User: The target is restriction endonuclease subunit S from Streptomyces, possibly just one domain of it.

Target sequence: MGETMTADVPARPLIPQPSPTVSALRQAVGKIMPASLPAFARELEQAVDEAMDPARQVAEFGPLWRFTTRWAVYVQIQRQPQVAARFRELEDLAAELDDREQIFTVTSELGHILDDAFEAIGLRKP

Starting binder: MDELEEMVEEIIENSNEPEEVSDLAKILEEKGYDIIEIIASVIKVLKRLGIDSILFIISFLQYL

Computed backbone of the complex, before any changes:
Amino acid sequence: MGETMTADVPARPLIPQPSPTVSALRQAVGKIMPASLPAFARELEQAVDEAMDPARQVAEFGPLWRFTTRWAVYVQIQRQPQVAARFRELEDLAAELDDREQIFTVTSELGHILDDAFEAIGLRKP
Amino acid sequence: MDELEEMVEEIIENSNEPEEVSDLAKILEEKGYDIIEIIASVIKVLKRLGIDSILFIISFLQYL
Repeated sequence: MGETMTADVPARPLIPQPSPTVSALRQAVGKIMPASLPAFARELEQAVDEAMDPARQVAEFGPLWRFTTRWAVYVQIQRQPQVAARFRELEDLAAELDDREQIFTVTSELGHILDDAFEAIGLRKP
Repeated sequence: MDELEEMVEEIIENSNEPEEVSDLAKILEEKGYDIIEIIASVIKVLKRLGIDSILFIISFLQYL
């Protein structure tokens, strides 16, 4: 017996969420968002350069942790086509709306999508 | 609001790194804008400039 009547067309994630390593994230981006690989490569190079420059690096988290977290969140959203599409719809609405209450509602939903993605990847550091 | 968008666009166009843009919210909140106004303006500017907004917004919110 089916539990959901509307699940005839599965809206399944394109890939499982990768581990938050550079190699797994690169592989995932290449599979689901290959157009983003140049940005991935550029930002990785920047993060490595920052991590290796002691004059610029004092961070508790480090630039590589910020890089992997950011791209892990990106993949978490993009691997779910329905979530990615909703995020884009909300962005379009935010750019078109003039009413403060409507803008507040839209930006709040964007924030919830991001919060859910952060929770799903489990990378928060106390 | 038009003034906020101009400030956001100037900061984004003059930034060379995503982390410099991550300070955007802090700068604008110190000027008295609330976070909702800032986020909406950032999205409008990013779409006008053709910048991938999802990666930018992730960086932006990591700062907060």

All structures and binding outcomes discussed here are computed predictions, not measurements. What does E17->D, in a binder loop, do?

Expert: It is predicted to be tolerated, and the starting design remains the running best. Binder E17 has no lasting contact with the target. The shorter aspartate lies near the target's E50, also negative, but this pairing carries no evident cost.

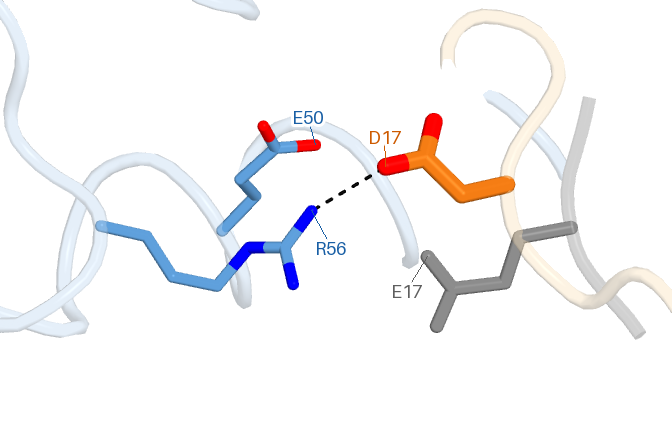
E17->D is shown with the old side chain in gray, the new one in orange, and target residues E50 and R56 in blue. Here and below, any dashes link polar atoms that lie close in one sampled model; the text goes by what most predictions agree on, which may be fewer bonds.

User: What about L55->E, in the binder's fourth helix?

Expert: Predicted binding is weaker, so leucine stays. L55 rests against the target's W71 and Y74, and its backbone hydrogen-bonds to target R70. The mutant cannot be placed reliably on the target, but a charged carboxylate is plausibly a poor substitute for a nonpolar side chain beside those aromatic rings.

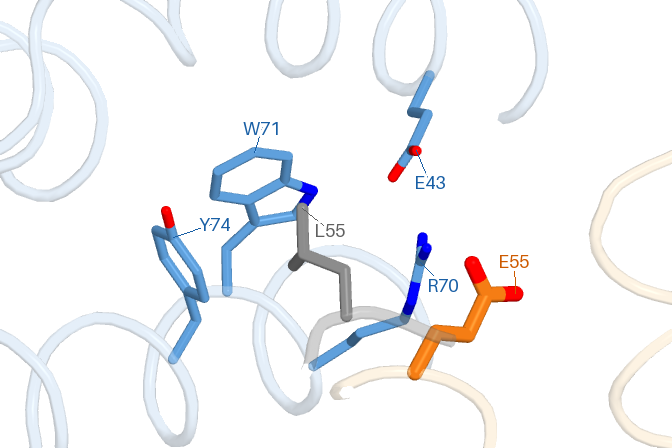
L55->E is overlaid on the earlier design's pose, beside target R70, W71 and Y74.

User: And S59->Y, a turn further along?

Expert: Predicted binding is about the same, and the replacement is not kept. Serine touches and hydrogen-bonds to target R70. Tyrosine lies against target R66 and R70 without that bond, while binder K47 loses its packing with target D92. The gains and losses may cancel.

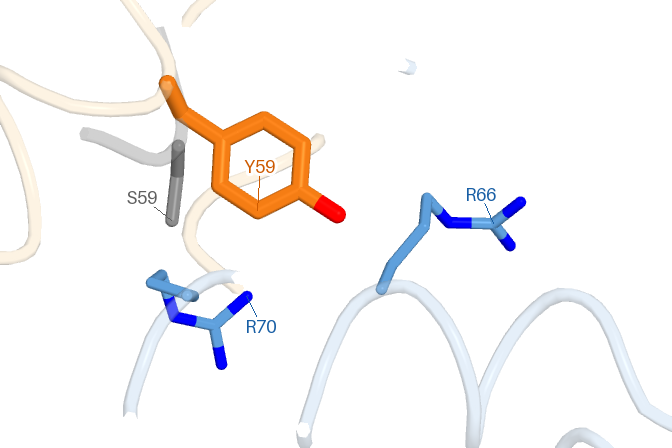
S59->Y appears with target R66 and R70.

User: How does E19->W, in the binder's second helix, fare?

Expert: It is predicted to be neutral, leaving the running best in place. Glutamate sits near the like-charged target E50, whereas tryptophan packs against and hydrogen-bonds to target Q46. Elsewhere, binder K47 reaches target A95, but binder S59 loses its hydrogen bond to target R70, possibly offsetting any benefit.

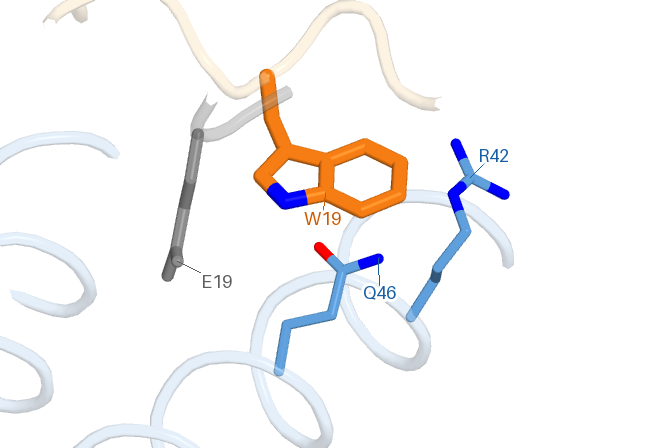
E19->W is drawn near target R42 and Q46, with the old binder overlaid on the new pose.

User: What if I39->S and K44->Y in the third helix are combined with I58->L in the fourth?

Expert: Together they are predicted to diminish binding, and none is kept. In the running best, I39 touches target T107, K44 touches target A95, and I58 nestles among target R70, V73, Y74 and L114. The mutant has no dependable binding geometry. Disrupted nonpolar packing is a reasonable guess, though no single replacement can be blamed.

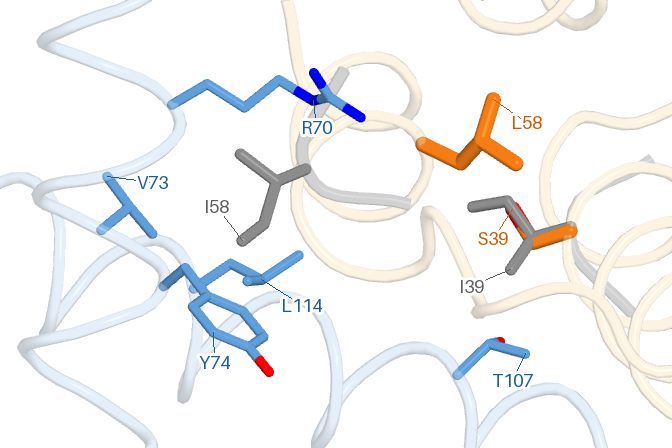
I58->L and I39->S are overlaid on the earlier pose, with target R70, V73, Y74, T107 and L114.

User: What happens with D34->S, in a binder loop?

Expert: The replacement is predicted to be tolerated but is not adopted. Aspartate forms a salt bridge with target R100, and serine makes no persistent contact. That bridge therefore seems dispensable here, perhaps because binder E37 also pairs with the same arginine.

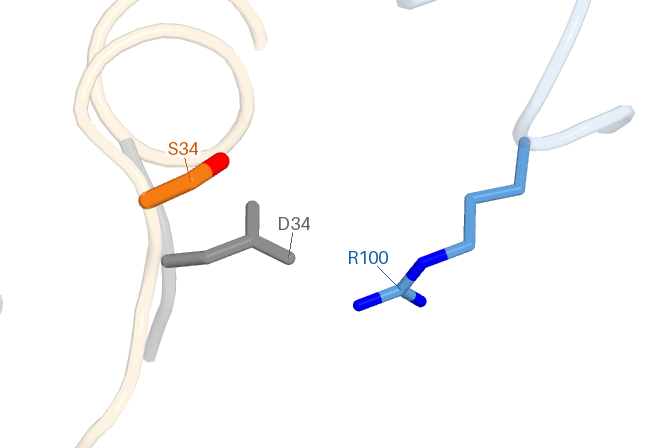
D34->S is shown beside target R100.

User: And L61->I, late in the fourth helix?

Expert: Predicted binding is essentially unchanged, so the running best stands. Both side chains lean on target L114. They are equal in size and both nonpolar, and the different branching appears to matter little.

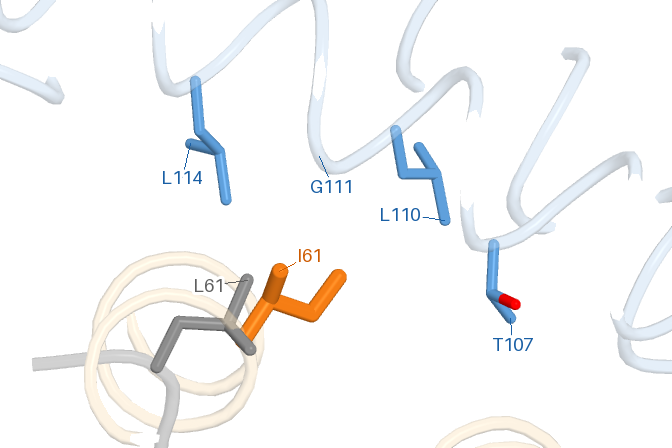
L61->I appears among target T107, L110, G111 and L114.

User: Back in the second helix, what does E19->N do?

Expert: This mutant is predicted to bind about as well as the running best, which keeps E19. Asparagine removes the negative charge near target E50 but only grazes target Q46 and R70, and binder K47 stops packing against target D92. Taken with the tryptophan result, this suggests that repulsion at position 19 is no major burden.

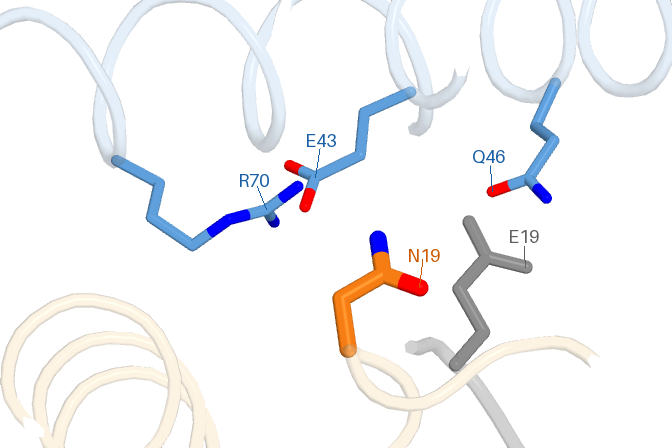
E19->N is drawn with target E43, Q46 and R70, the old binder overlaid on the new pose.

User: What about L61->H in the fourth helix?

Expert: It is predicted to strengthen binding, and this mutant becomes the running best. Histidine preserves leucine's contact with target L114, adds packing against target F118 and hydrogen-bonds to target D115. A flat ring with polar nitrogens probably suits this mixed nonpolar and acidic patch in a way leucine and isoleucine cannot. Elsewhere, binder P18 meets target R70 and the backbone of binder I54 bonds to target E91, while binder S59 gives up its bond to target R70.

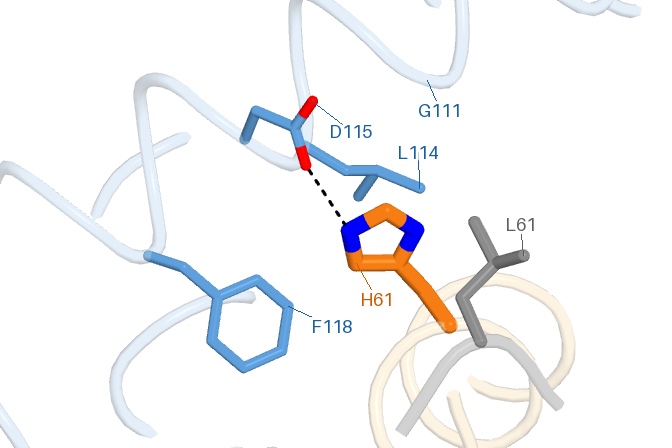
L61->H is shown with target G111, L114, D115 and F118.

User: How does S53->P, at the start of that helix, turn out?

Expert: Predicted binding is stronger, so P53 joins H61 in the running best. Serine's hydrogen bond to target E91 gives way to proline packing against the same residue, and binder P18 and I39 lose contact with target R70 and T107, respectively. The contacts alone do not explain the gain. Proline often suits a helix's first turn and may steady this one.

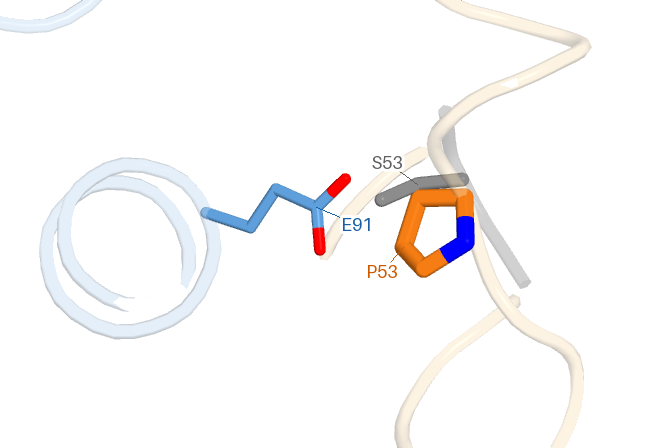
S53->P appears next to target E91.

User: And I57->F, in the middle of the same helix?

Expert: It is predicted to be severely damaging, and isoleucine stays. I57 sits against target F87 and E91, whereas phenylalanine contacts target F87 and L110. Binder I39 and A40 gain contacts with target T107 and I103, while binder H61 loses target G111. These shifts hardly account for so large a drop, but the rigid ring may be too bulky for the space.

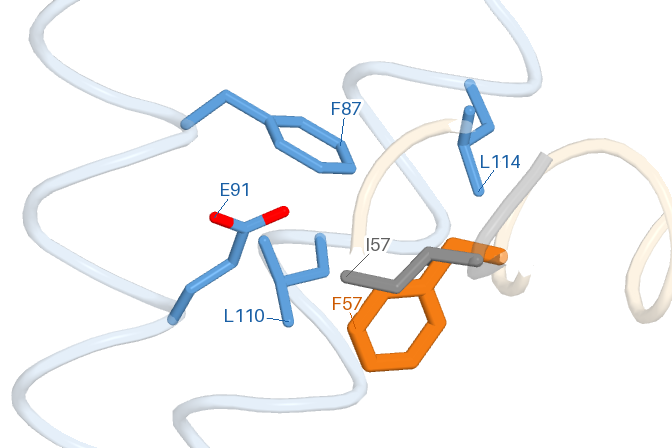
I57->F is drawn among target F87, E91, L110 and L114.

User: What does S59->H do in that helix?

Expert: Predicted binding holds level, and the running best is unchanged. By now serine only brushes target R70, and histidine finds no stable partner. Binder E19 gains a salt bridge to target R66, and binder I36 and A40 meet target R100 and I103, while binder H61 leaves target G111, all with no clear net effect.

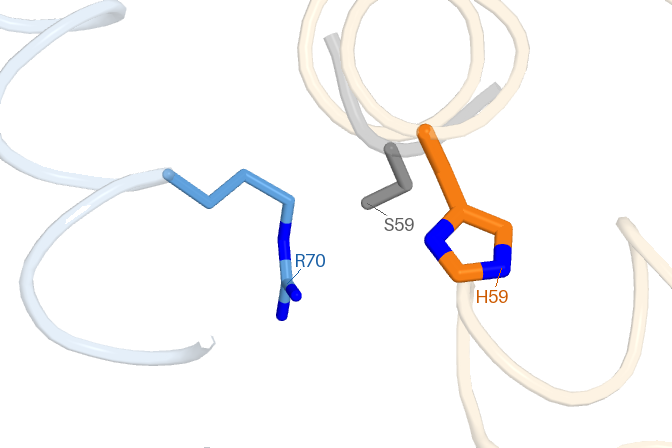
S59->H is shown beside target R70.

User: Suppose S59->H comes with E17->R in the loop and E37->Y in the third helix?

Expert: The combination is predicted to boost binding, and all three replacements enter the running best. Where E37 scarcely reaches target R100, tyrosine lies against target R100 and I103. Binder D34, I36 and A40 also gain packing on that patch. H59 now touches and hydrogen-bonds to target R70. R17 trades glutamate's glancing contact with target Q46 for a place near the like-charged target R56. Since S59->H alone is neutral, the gain probably needs at least one of its companions. Tyrosine's broad ring is a plausible contributor, but no mutant isolates it.

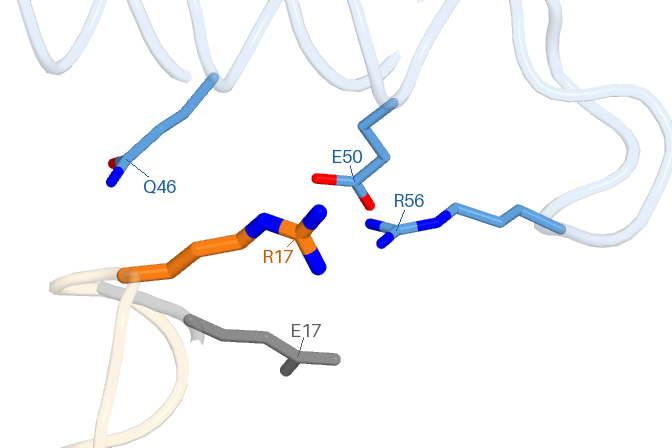
E17->R is drawn with target Q46, E50 and R56, the old binder overlaid on the new pose.

User: What about I43->R, in the third helix?

Expert: Predicted binding is far weaker, so the replacement is dropped. Isoleucine packs against target E91. Arginine forms a salt bridge with it, touches target A94 and hydrogen-bonds to target T107. Other contacts appear too, although binder N16, P18 and K47 lose interactions with target Q46, E43 and D92. Fitting a long, charged side chain here may cost more in crowding and lost hydration than the new bonds repay.

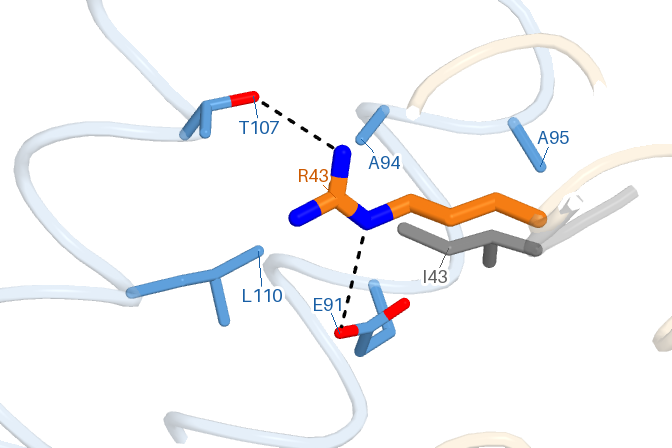
I43->R appears with target E91, A94, A95, T107 and L110.

User: And R17->T, back in the loop?

Expert: It is predicted to be tolerated, with no gain, so R17 remains. Threonine removes the positive charge near target R56, contacts target E43 and Q46, and hydrogen-bonds to the latter. However, binder N16 loses its backbone bond to that same glutamine. Along with the aspartate result, this suggests a permissive position.

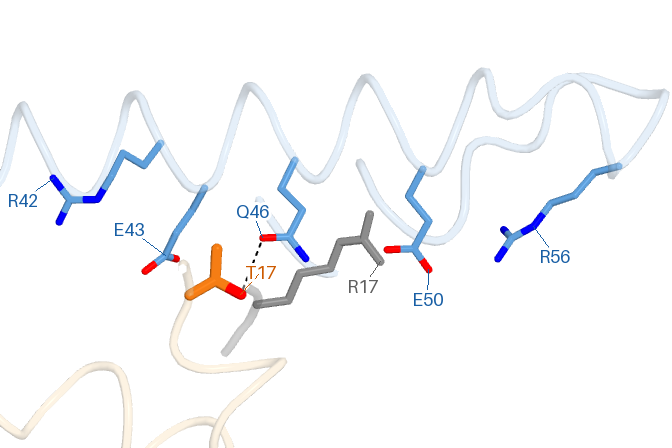
R17->T is shown near target E43, Q46 and R56.

User: How does I36->W, early in the third helix, fare?

Expert: This replacement is predicted to weaken binding and is set aside. Isoleucine fits against target R100, I103 and F104, while tryptophan retains only F104. Binder D34 and H61 also lose packing with target R100 and D115. The large indole probably cannot settle where the compact branched chain does.

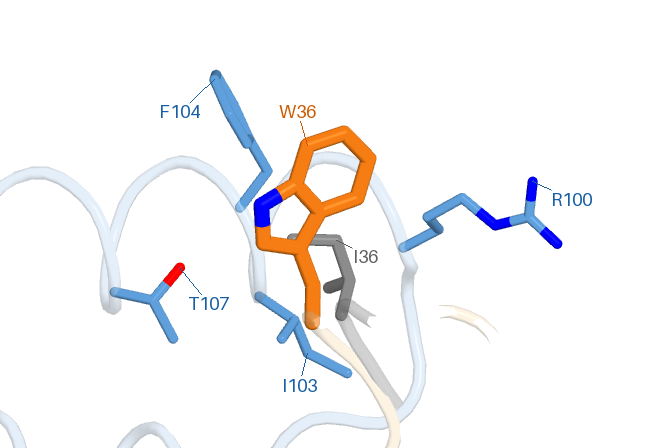
I36->W is drawn with target R100, I103, F104 and T107.

User: What happens with P53->R, at the head of the fourth helix?

Expert: It is predicted to diminish binding, so proline stays. Arginine still packs against target E91 and adds salt bridges to target E91 and D92, but binder K47 loses its packing with target D92 and A95. Arginine may compete with that lysine for the acidic patch, and any stiffening from proline would be lost.

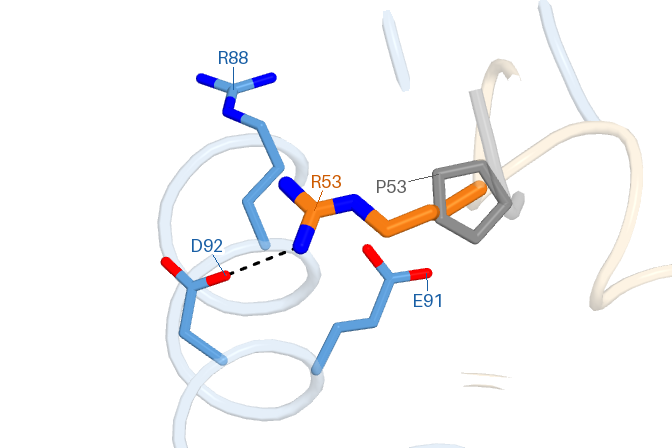
P53->R appears beside target R88, E91 and D92.

User: And L55->M, in the same helix?

Expert: Methionine is predicted to be advantageous and is carried into the running best. Like leucine, it contacts target R70, W71 and Y74. Nearby, binder I54 reaches target Q78 and binder I57 reaches target L110. Binder R17 moves away from target R56, although backbone bonds to target Q46 and E91 disappear. Unlike glutamate, methionine keeps the position nonpolar, and its flexibility may let the helix sit more snugly.

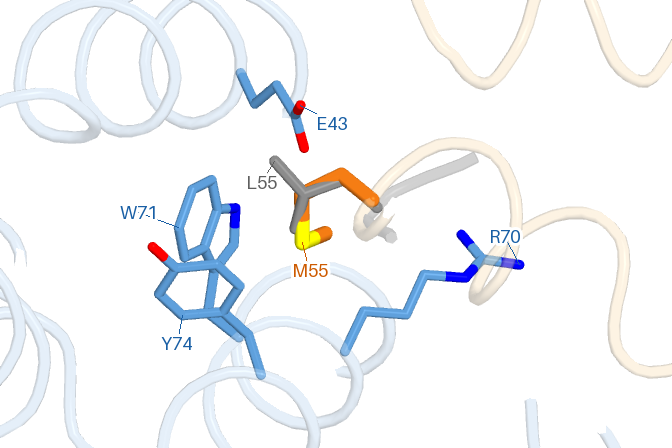
L55->M is shown with target R70, W71 and Y74.

User: What does the nearby I57->L do?

Expert: Predicted binding is weaker, and I57 is retained. Isoleucine touches target F87, E91 and L110, whereas leucine misses L110. Binder I54 and H61 also exchange some contacts, and binder P18 loses target E43. Since phenylalanine reaches target L110 yet fares badly, the preference probably reflects isoleucine's overall shape more than that contact.

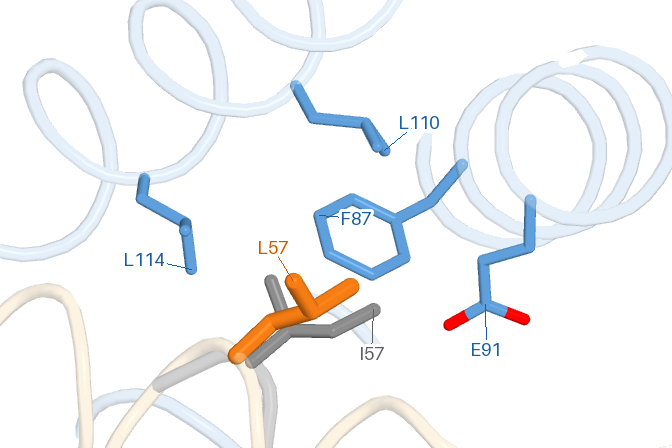
I57->L appears among target F87, E91, L110 and L114.

User: Which design comes out best overall, and what does this target want from a binder?

Expert: The best carries E17->R, E37->Y, S53->P, L55->M, S59->H and L61->H. Its predicted binding is far stronger than the starting design's, and its interface is modelled with confidence.

Final binder: MDELEEMVEEIIENSNRPEEVSDLAKILEEKGYDIIYIIASVIKVLKRLGIDPIMFIIHFHQYL

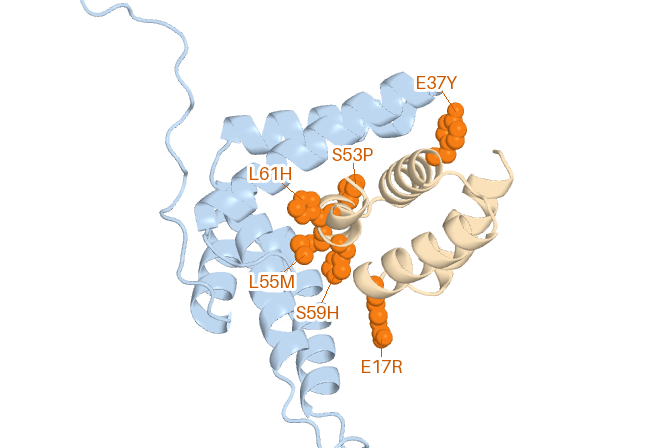
The whole final complex shows the target in pale blue and the binder in pale orange, with side chains that differ from the start as orange spheres.

The predictions favor a largely nonpolar interface carried by the binder's third and fourth helices. In the third, they favor compact I36 against target R100, I103 and F104, and uncharged I43 against target E91, with binder K47 pairing with target D92. Binder Y37 and H59 fit beside target R100 and R70, though their support comes only from a combined mutant.

In the fourth helix, they favor proline at 53, flexible nonpolar methionine at 55 against target W71 and Y74, and isoleucine at 57 against target F87. Binder I54 and I58 fill out the packing around target Y74. At 61, they favor histidine, which can both pack against target L114 and F118 and hydrogen-bond to target D115.

Binder positions 17, 19 and 34 appear forgiving. The predictions disfavor bulky rings at 36 and 57, even leucine at 57, glutamate at 55, and arginine at 43 or 53, where new salt bridges come with weaker predicted binding.